# A nanobody against a papain-like peptidase domain

The target was a chordate protein containing a peptidase C1A papain C-terminal domain, and the sequence used may cover just one domain. Its binding site was a patch of strands, rich in hydrophobic and aromatic side chains, bordered by more polar loops.

Target sequence: MEQAFAYIKDNGGIDTEECYPYRAEVLQRAVGTIGPISVSIDASLASFRHYSHGVYDDPKCSPIKENHGVLAVGYGSSNGSDYWLVKNSWGTEWGMEGYIMMSRNKHNHCGIATAAVYPVV

Starting nanobody: QVQLQESGGGLVQSGGSLRLSCAASRNDVDFIILGWYRQAPGNQRELVASIVLPDYATYVDSVKGRFTISRDIAENTVYLQMNSLNPEDTAVYYCKGYDARDPDGAAYWGKGTQVTVSS

Modelled complex:
């Protein structure tokens, strides 16, 4: 998995829009068919640390930095906003009972689609 | 405008079962997270169980194995099946929901339903 991501990163920039849509679609299918998927995100911003509700969208959140492991448990769309439903590990008092809605289909927000890890059955 | 309505509370003997229901007053809401909370007299309101799209459920340790949260999408209703009840489960039970279509909205709370477990 790391070698495949490293290859993509070296061989044309993994931040291109063509690379991002493909990875997002793969993650969406995996969440929909396998169930919860382990992902890595940039959780370094104060706005993330103090998240309380709504769709999280901070333009400073890096699509490249991956410093926190979380669980993608669902996805949806509402009022034109696509989101991932993510379970954080900071307790049920953080966010919405320990969950966060993270922007989906918006330039790989916080890097959520970059390094997905899920159990093989 | 949108309200959550609990039902199914009441008096039950220790060891008994109850099933709580929580329904939205309108069918055009898109609740992404629904949960059950309870508050015993003199205590803070505490989370009991939550369910997230479509059926990812979590429980606090004190009810794990005894309580089951479930969701009926067609009826837009969430349930809490409570088995093996004991007097420590006596509390007002509240339903809580987050509506994905309300980006500025806080959680919606129901009015609560009393559960009393006699010894």
């Amino acid at each position: 998995m790391e070698q495949a991501f490293a290859y993509i990163k070296d061989n044309g920039g993994i931040d291109t829009e063509e690379c991002y849509p493909y990875r997002a679609e793969v993650l969406q299918r995996a969440v929909g068919t396998i169930g919860p998927i382990s992902v890595s995100i940039d959780a370094s911003l104060a706005s993330f640390r103090h998240y309380s509700h709504g769709v999280y969208d901070d333009p400073k959140c890096s699509p490249i930095k991956e410093n926190h492991g979380v669980l993608a448990v669902g996805y949806g769309s509402s009022n034109g906003s696509d989101y991932w439903l993510v379970k954080n590990s900071w307790g049920t008092e953080w966010g919405m009972e320990g969950y966060i809605m993270m922007s989906r289909n918006k330039h790989n927000h916080c890097g959520i689609a970059t390094a997905a890890v899920y159990p093989v059955v | 405008q949108v309200q959550l309505q609990e039902s199914g509370g009441g008096l039950v003997q220790s060891g008994g079962s109850l099933r709580l229901s929580c329904a939205a007053s309108r069918n055009d809401v898109d609740f992404i997270i629904l949960g059950w909370y309870r508050q015993a007299p003199g205590n803070q309101r505490e989370l009991v169980a939550s369910i997230v799209l479509p059926d990812y459920a979590t429980y606090v340790d004190s009810v794990k194995g005894r309580f089951t949260i479930s969701r009926d999408i067609a009826e837009n209703t969430v349930y809490l099946q409570m088995n093996s009840l004991n007097p420590e489960d006596t509390a007002v039970y509240y339903c809580k929901g987050y509506d994905a279509r309300d980006p500025d909205g806080a959680a919606y709370w129901g009015k609560g339903t009393q559960v009393t477990v006699s010894s």

Positions were numbered sequentially along each chain, without an antibody numbering scheme. All structures and effects on binding came from computation, not experiment.

At the start, the nanobody's CDR1 and CDR2 loops lay against target residues including V73, L85 and Y99. Its framework and CDR3 met the target's E97, and CDR3 also reached the target's S78 and N79.

## The strand surface and its rim

Round 1 changed I to V at position 32, L to I at position 53 and D to Q at position 104. Predicted affinity for the target increased. In CDR1, position 32 shifted from the target's M101 to its Y83 and L85, nonpolar partners suited to valine. CDR2 position 53 still only grazed the strands. In CDR3, Q104 turned a faint contact with target H53 into a backbone hydrogen bond. No substitution could be credited alone, and all were carried forward.

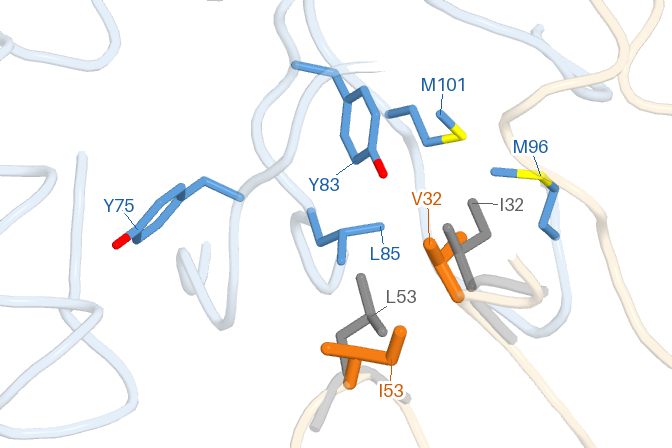
I to V at position 32 and L to I at position 53, with old side chains gray, new ones orange, and target Y83, L85 and M101 blue. The close-ups each come from a single predicted structure, whose polar contacts are dashed; the text follows the consensus of the predictions, so the two can differ.

Round 2 changed I to V at position 53, Y to N at position 56 and A to V at position 106. The variant showed essentially unchanged predicted binding and was set aside. Binder V53 settled against target Y75, Y83 and L85. In CDR2, the small, polar N56 lost the tyrosine's packing with target V73, K87 and Y99, but kept P36 and hydrogen-bonded to the V73 backbone. Gains and losses may have cancelled. CDR3 position 106 stayed clear of the target.

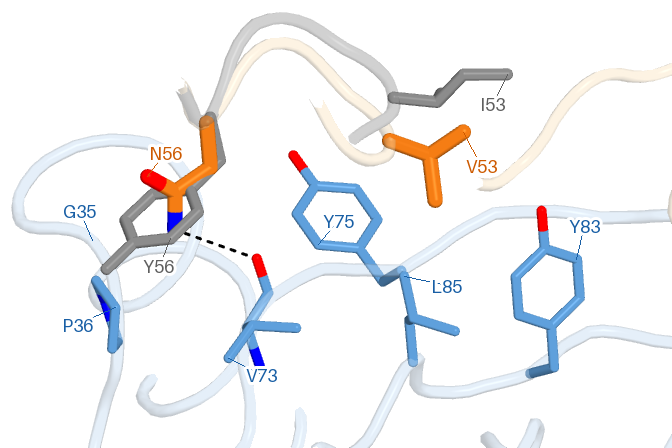
Y to N at position 56 and I to V at position 53 near target P36, V73 and L85, with the old binder overlaid on the new pose.

Round 3 changed D to G at position 30, R to Y at position 101 and A to R at position 106. Predicted affinity decreased relative to the best design so far. Binder Y101 only brushed the target's S77 to N79 stretch, losing the backbone hydrogen bond to N79. CDR1 position 30 lost its faint contacts, and R106 made no steady ones. The missing bond was a plausible cause, though glycine may also have loosened CDR1.

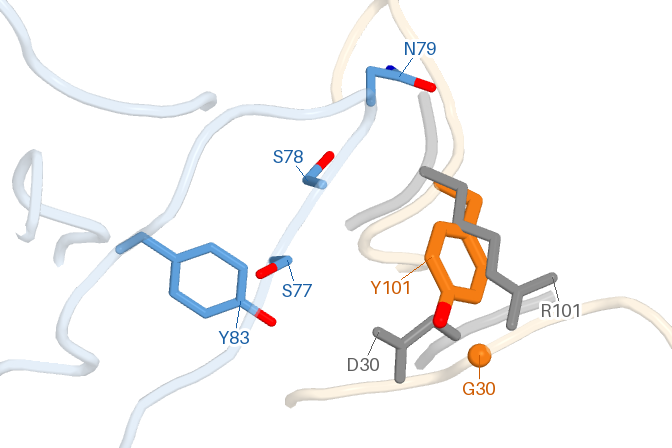
R to Y at position 101 and D to G at position 30 beside target S77, S78, N79 and Y83.

Round 4 changed I to F at position 33, Y to K at position 56 and Q to I at position 104. This form was predicted to perform on a par with the best design so far and was not kept. In CDR1, F33 traded target M96 for E97, while K56 retained only target P36. Fresh packing by binder I53 on target Y75 and Y83 may have compensated. Binder I104 kept the bond to target H53, as a backbone interaction can despite a different side chain.

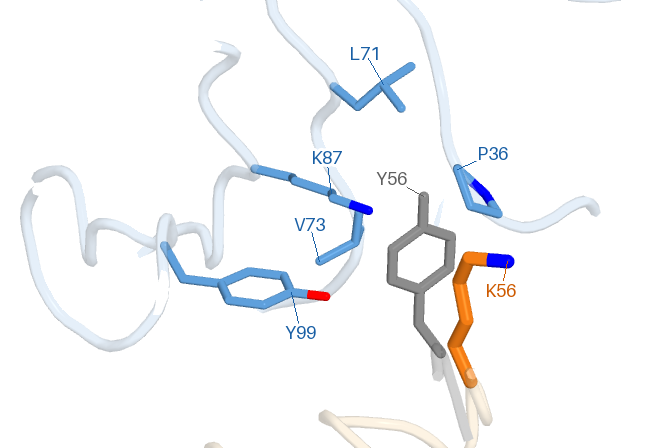
Y to K at position 56 among target P36, V73, K87 and Y99.

Round 5 changed I to V at position 33, Y to D at position 56 and Y to W at position 98. The predicted outcome was a loss of binding. The variant could not be placed reliably, so its contacts were unknown. The original residues had covered target V73, M96 and Y99, and CDR3's Y98 had hydrogen-bonded to target E97. Disturbing these together may have removed too much support.

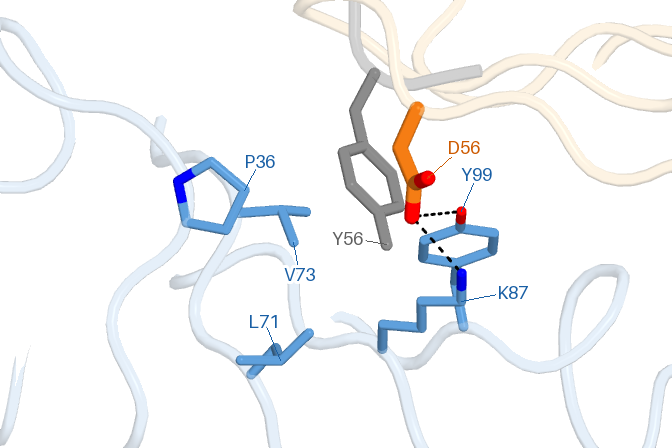
Y to D at position 56, with target P36, V73, K87 and Y99.

Round 6 changed I to F at position 53, Y to R at position 56 and D to P at position 102. Predicted affinity decreased, again without a dependable binding arrangement. Binder I53 and Y56 had both faced the strands around target V73, whereas D102 in CDR3 had no steady partner. Crowding in CDR2 or a proline-stiffened CDR3 was possible, but no contacts could confirm either.

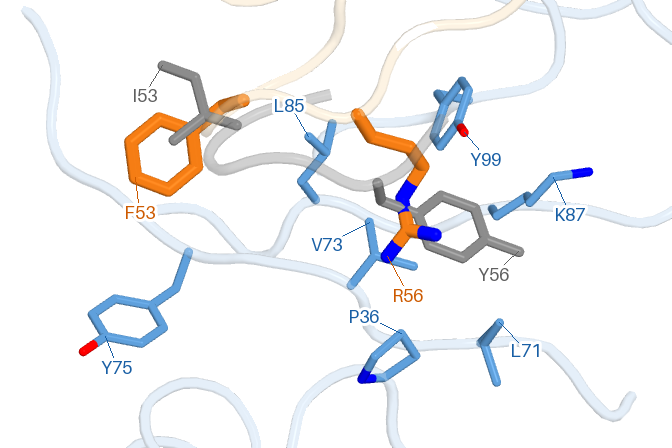
Y to R at position 56 and I to F at position 53, with target P36, V73, L85 and Y99.

## CDR3 and the target's loops

Round 7 changed V to L at position 52, P to F at position 54 and A to N at position 100. The variant showed about the same predicted binding and was set aside. In CDR2, L52 preserved valine's hydrophobic contacts, and F54 reached target G74. In CDR3, N100 added a hydrogen bond to target Y83 but left M101. Meanwhile, binder Y56 lost much of its packing, perhaps offsetting the gains.

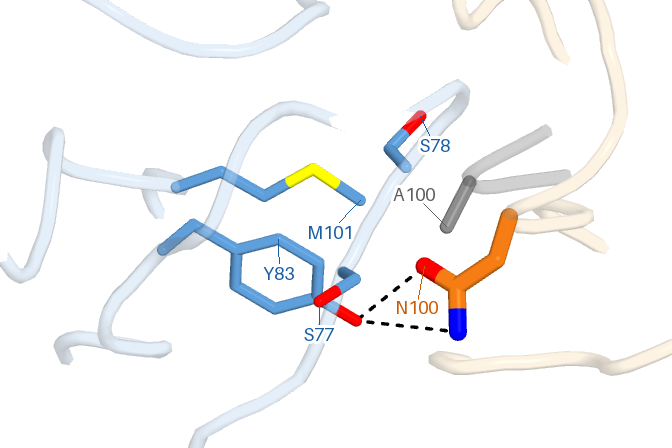
A to N at position 100 near target S78, Y83 and M101.

Round 8 changed R to K at position 101 and G to V at position 105. Predicted affinity increased greatly relative to the best design so far, and both substitutions were kept. Binder K101 preserved the positive charge and the backbone bond to target N79, which neighbouring D102 now also bonded. Glycine at 105 had only skimmed target H53, whereas valine packed against target G54 and M101. Covering that nonpolar surface was a likely contributor, although the substitutions were not separated.

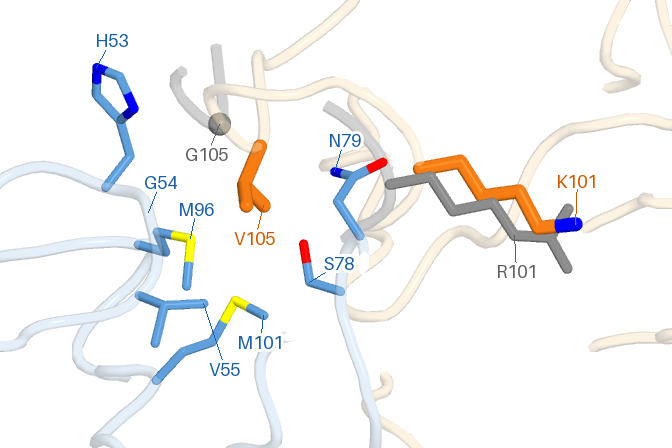
G to V at position 105 and R to K at position 101, with target H53, G54, N79 and M101.

## Around target E97 and H53

Round 9 changed I to F at position 33 and V to I at position 52. This form was predicted to perform worse than the best design so far. Binder I52 added contact with target V73, but F33 gave up target L85 and M96 and moved against E97. Binder L47, K96 and Y98 all lost packing on that glutamate. The ring may have crowded them, although F33 had been tolerated alongside other substitutions in round 4.

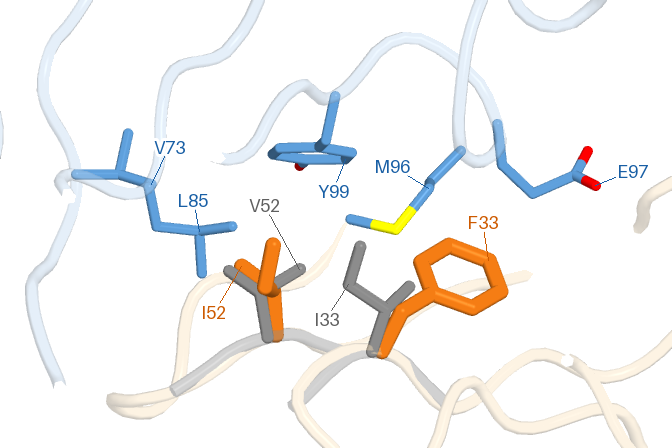
I to F at position 33 and V to I at position 52 near target V73, L85, M96, E97 and Y99.

Round 10 changed Y to N at position 56, K to T at position 96 and P to S at position 103. The predicted outcome was a large loss of binding. In CDR3, short, neutral T96 could not replace lysine's salt bridge to target E97, and binder Y98 lost its hydrogen bond there too. Binder N56 merely grazed target Y99, while S103 gained a backbone bond to target H53. Since N56 had been tolerated in round 2, the broken E97 network was the stronger suspect.

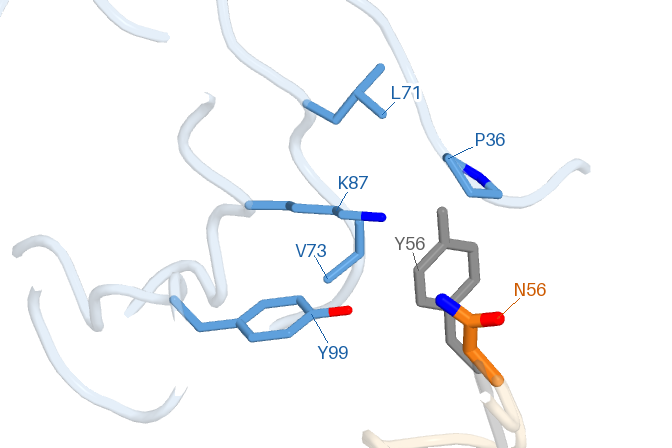
Y to N at position 56 beside target P36, V73, K87 and Y99.

Round 11 changed K to R at position 101, Q to D at position 104 and V to T at position 105. Predicted affinity decreased. Binder R101 and D104 still made backbone bonds to the target's loops, but T105 lost valine's packing on target G54 and M101. Threonine resembles valine with a hydroxyl in place of a methyl, so its polarity may have suited that surface poorly.

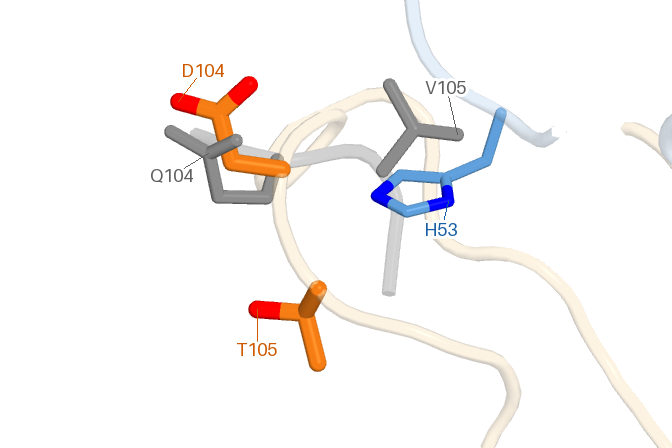
V to T at position 105 and Q to D at position 104 near target H53, with the old binder overlaid on the new pose.

## The patch around target Y83

Round 12 changed I to Y at position 53, Y to L at position 56 and A to T at position 100. The variant showed essentially unchanged predicted binding and was not kept. Binder Y53 had no steady partner, L56 packed only on target V73, and T100 kept the backbone bonds to target S78 and N79. New packing by binder V32 on target L85 and binder Y98 on target H53 may have balanced the losses.

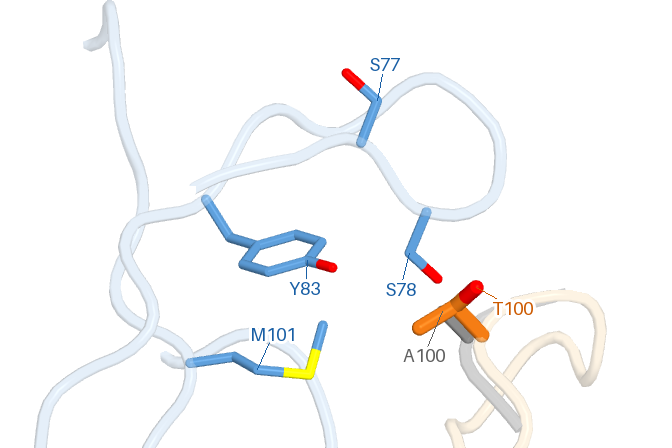
A to T at position 100 beside target S77, S78 and Y83.

Round 13 changed V to L at position 32, P to S at position 103 and Q to T at position 104. Predicted affinity fell relative to the best design so far. The longer L32 packed more fully on target Y83, L85 and M101, while the CDR3 substitutions preserved their contacts. However, binder I33 lost target L85, and framework L47 lost target E97. The contacts did not clearly explain the decline.

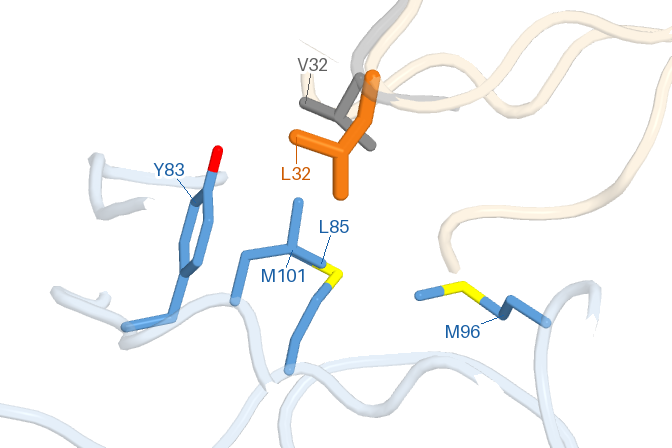
V to L at position 32 against target Y83, L85 and M101.

Round 14 changed P to G at position 54, A to T at position 57 and A to T at position 100. This form was predicted to perform better than the best design so far and replaced it. Binder T100 kept its backbone bonds and added packing on target S78 and Y83, while V32 and I53 closed onto target L85. Binder G54 and T57 made no new contacts. Because T100 had brought no net gain in round 12, a more flexible CDR2 may have helped it fit.

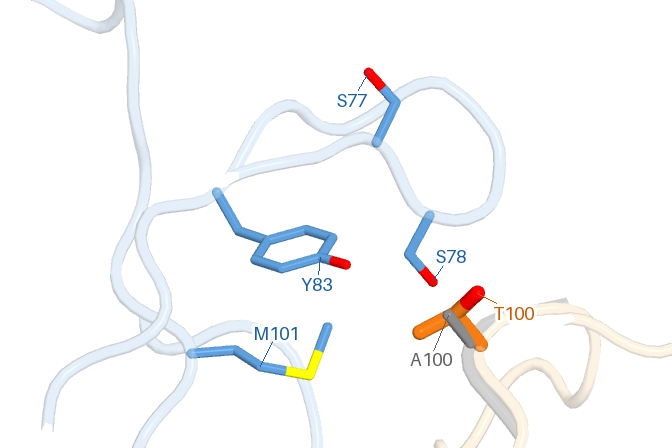
A to T at position 100, with target S77, S78, Y83 and M101.

## The central strands and neighbouring loops

Round 15 changed I to L at position 53, Y to D at position 98 and P to R at position 103. The predicted outcome was a large loss of binding, with no trustworthy placement on the target. Binder I53 had packed on the strands, Y98 had engaged target M96 and E97, and P103 had been peripheral. Aspartate at 98 removed a ring and probably brought negative charge near E97, a plausible but unconfirmed cause.

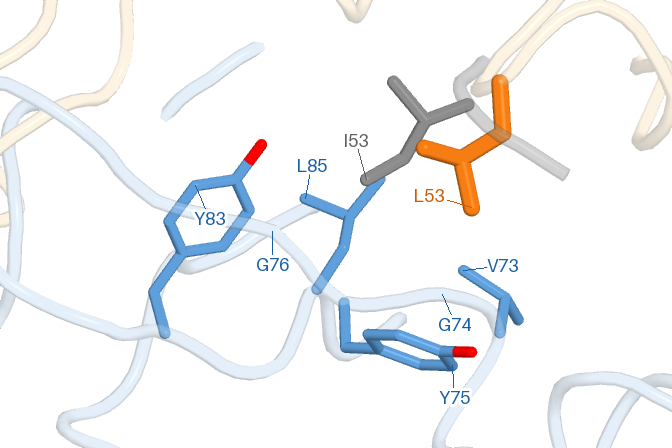
I to L at position 53 near target G74, Y75, Y83 and L85, with the variant overlaid on the earlier design's pose.

Round 16 changed V to T at position 105 and A to D at position 106. Predicted affinity decreased. Binder T105 lost valine's packing on target G54, M96 and M101, while D106 only brushed target H53. Binder T100 also lost its bond to target N79. As in round 11, this suggested that position 105 was better left nonpolar.

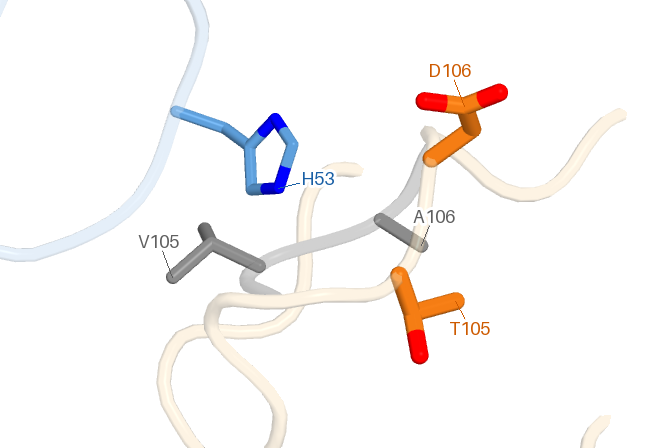
V to T at position 105 and A to D at position 106 near target H53, with the old binder overlaid on the new pose.

## What the target wants from a binder

The best design overall came from round 14 and carried the substitutions of rounds 1, 8 and 14. It was predicted to bind far better than the starting nanobody, with moderate confidence in the modelled interface.

Final nanobody: QVQLQESGGGLVQSGGSLRLSCAASRNDVDFVILGWYRQAPGNQRELVASIVIGDYTTYVDSVKGRFTISRDIAENTVYLQMNSLNPEDTAVYYCKGYDTKDPQVAAYWGKGTQVTVSS

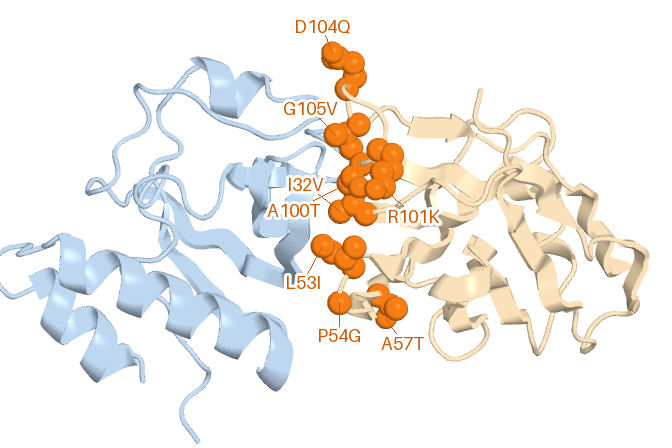
The whole final complex, with the target pale blue, the binder pale orange, and side chains that differ from the start as orange spheres.

The predictions favored compact hydrophobic side chains at binder positions 32, 33, 52 and 53, covering target Y75, Y83, L85, M96 and Y99. Binder Y56 packed broadly from target P36 to Y99, though some replacements were tolerated. Around target E97, they favored the binder's K96 for a salt bridge and its Y37 and Y98 for hydrogen bonds. They also favored valine at binder position 105, against target G54, M96 and M101, and threonine at position 100, with its backbone bonded to target S78 and N79.

The changes to avoid, on these predictions, were removing the positive charge at binder position 96, placing an acid at 98 and making 105 polar. Larger residues at 32, 33 or 53 never came with a gain. Because substitutions were always tested together, each preference remained an inference.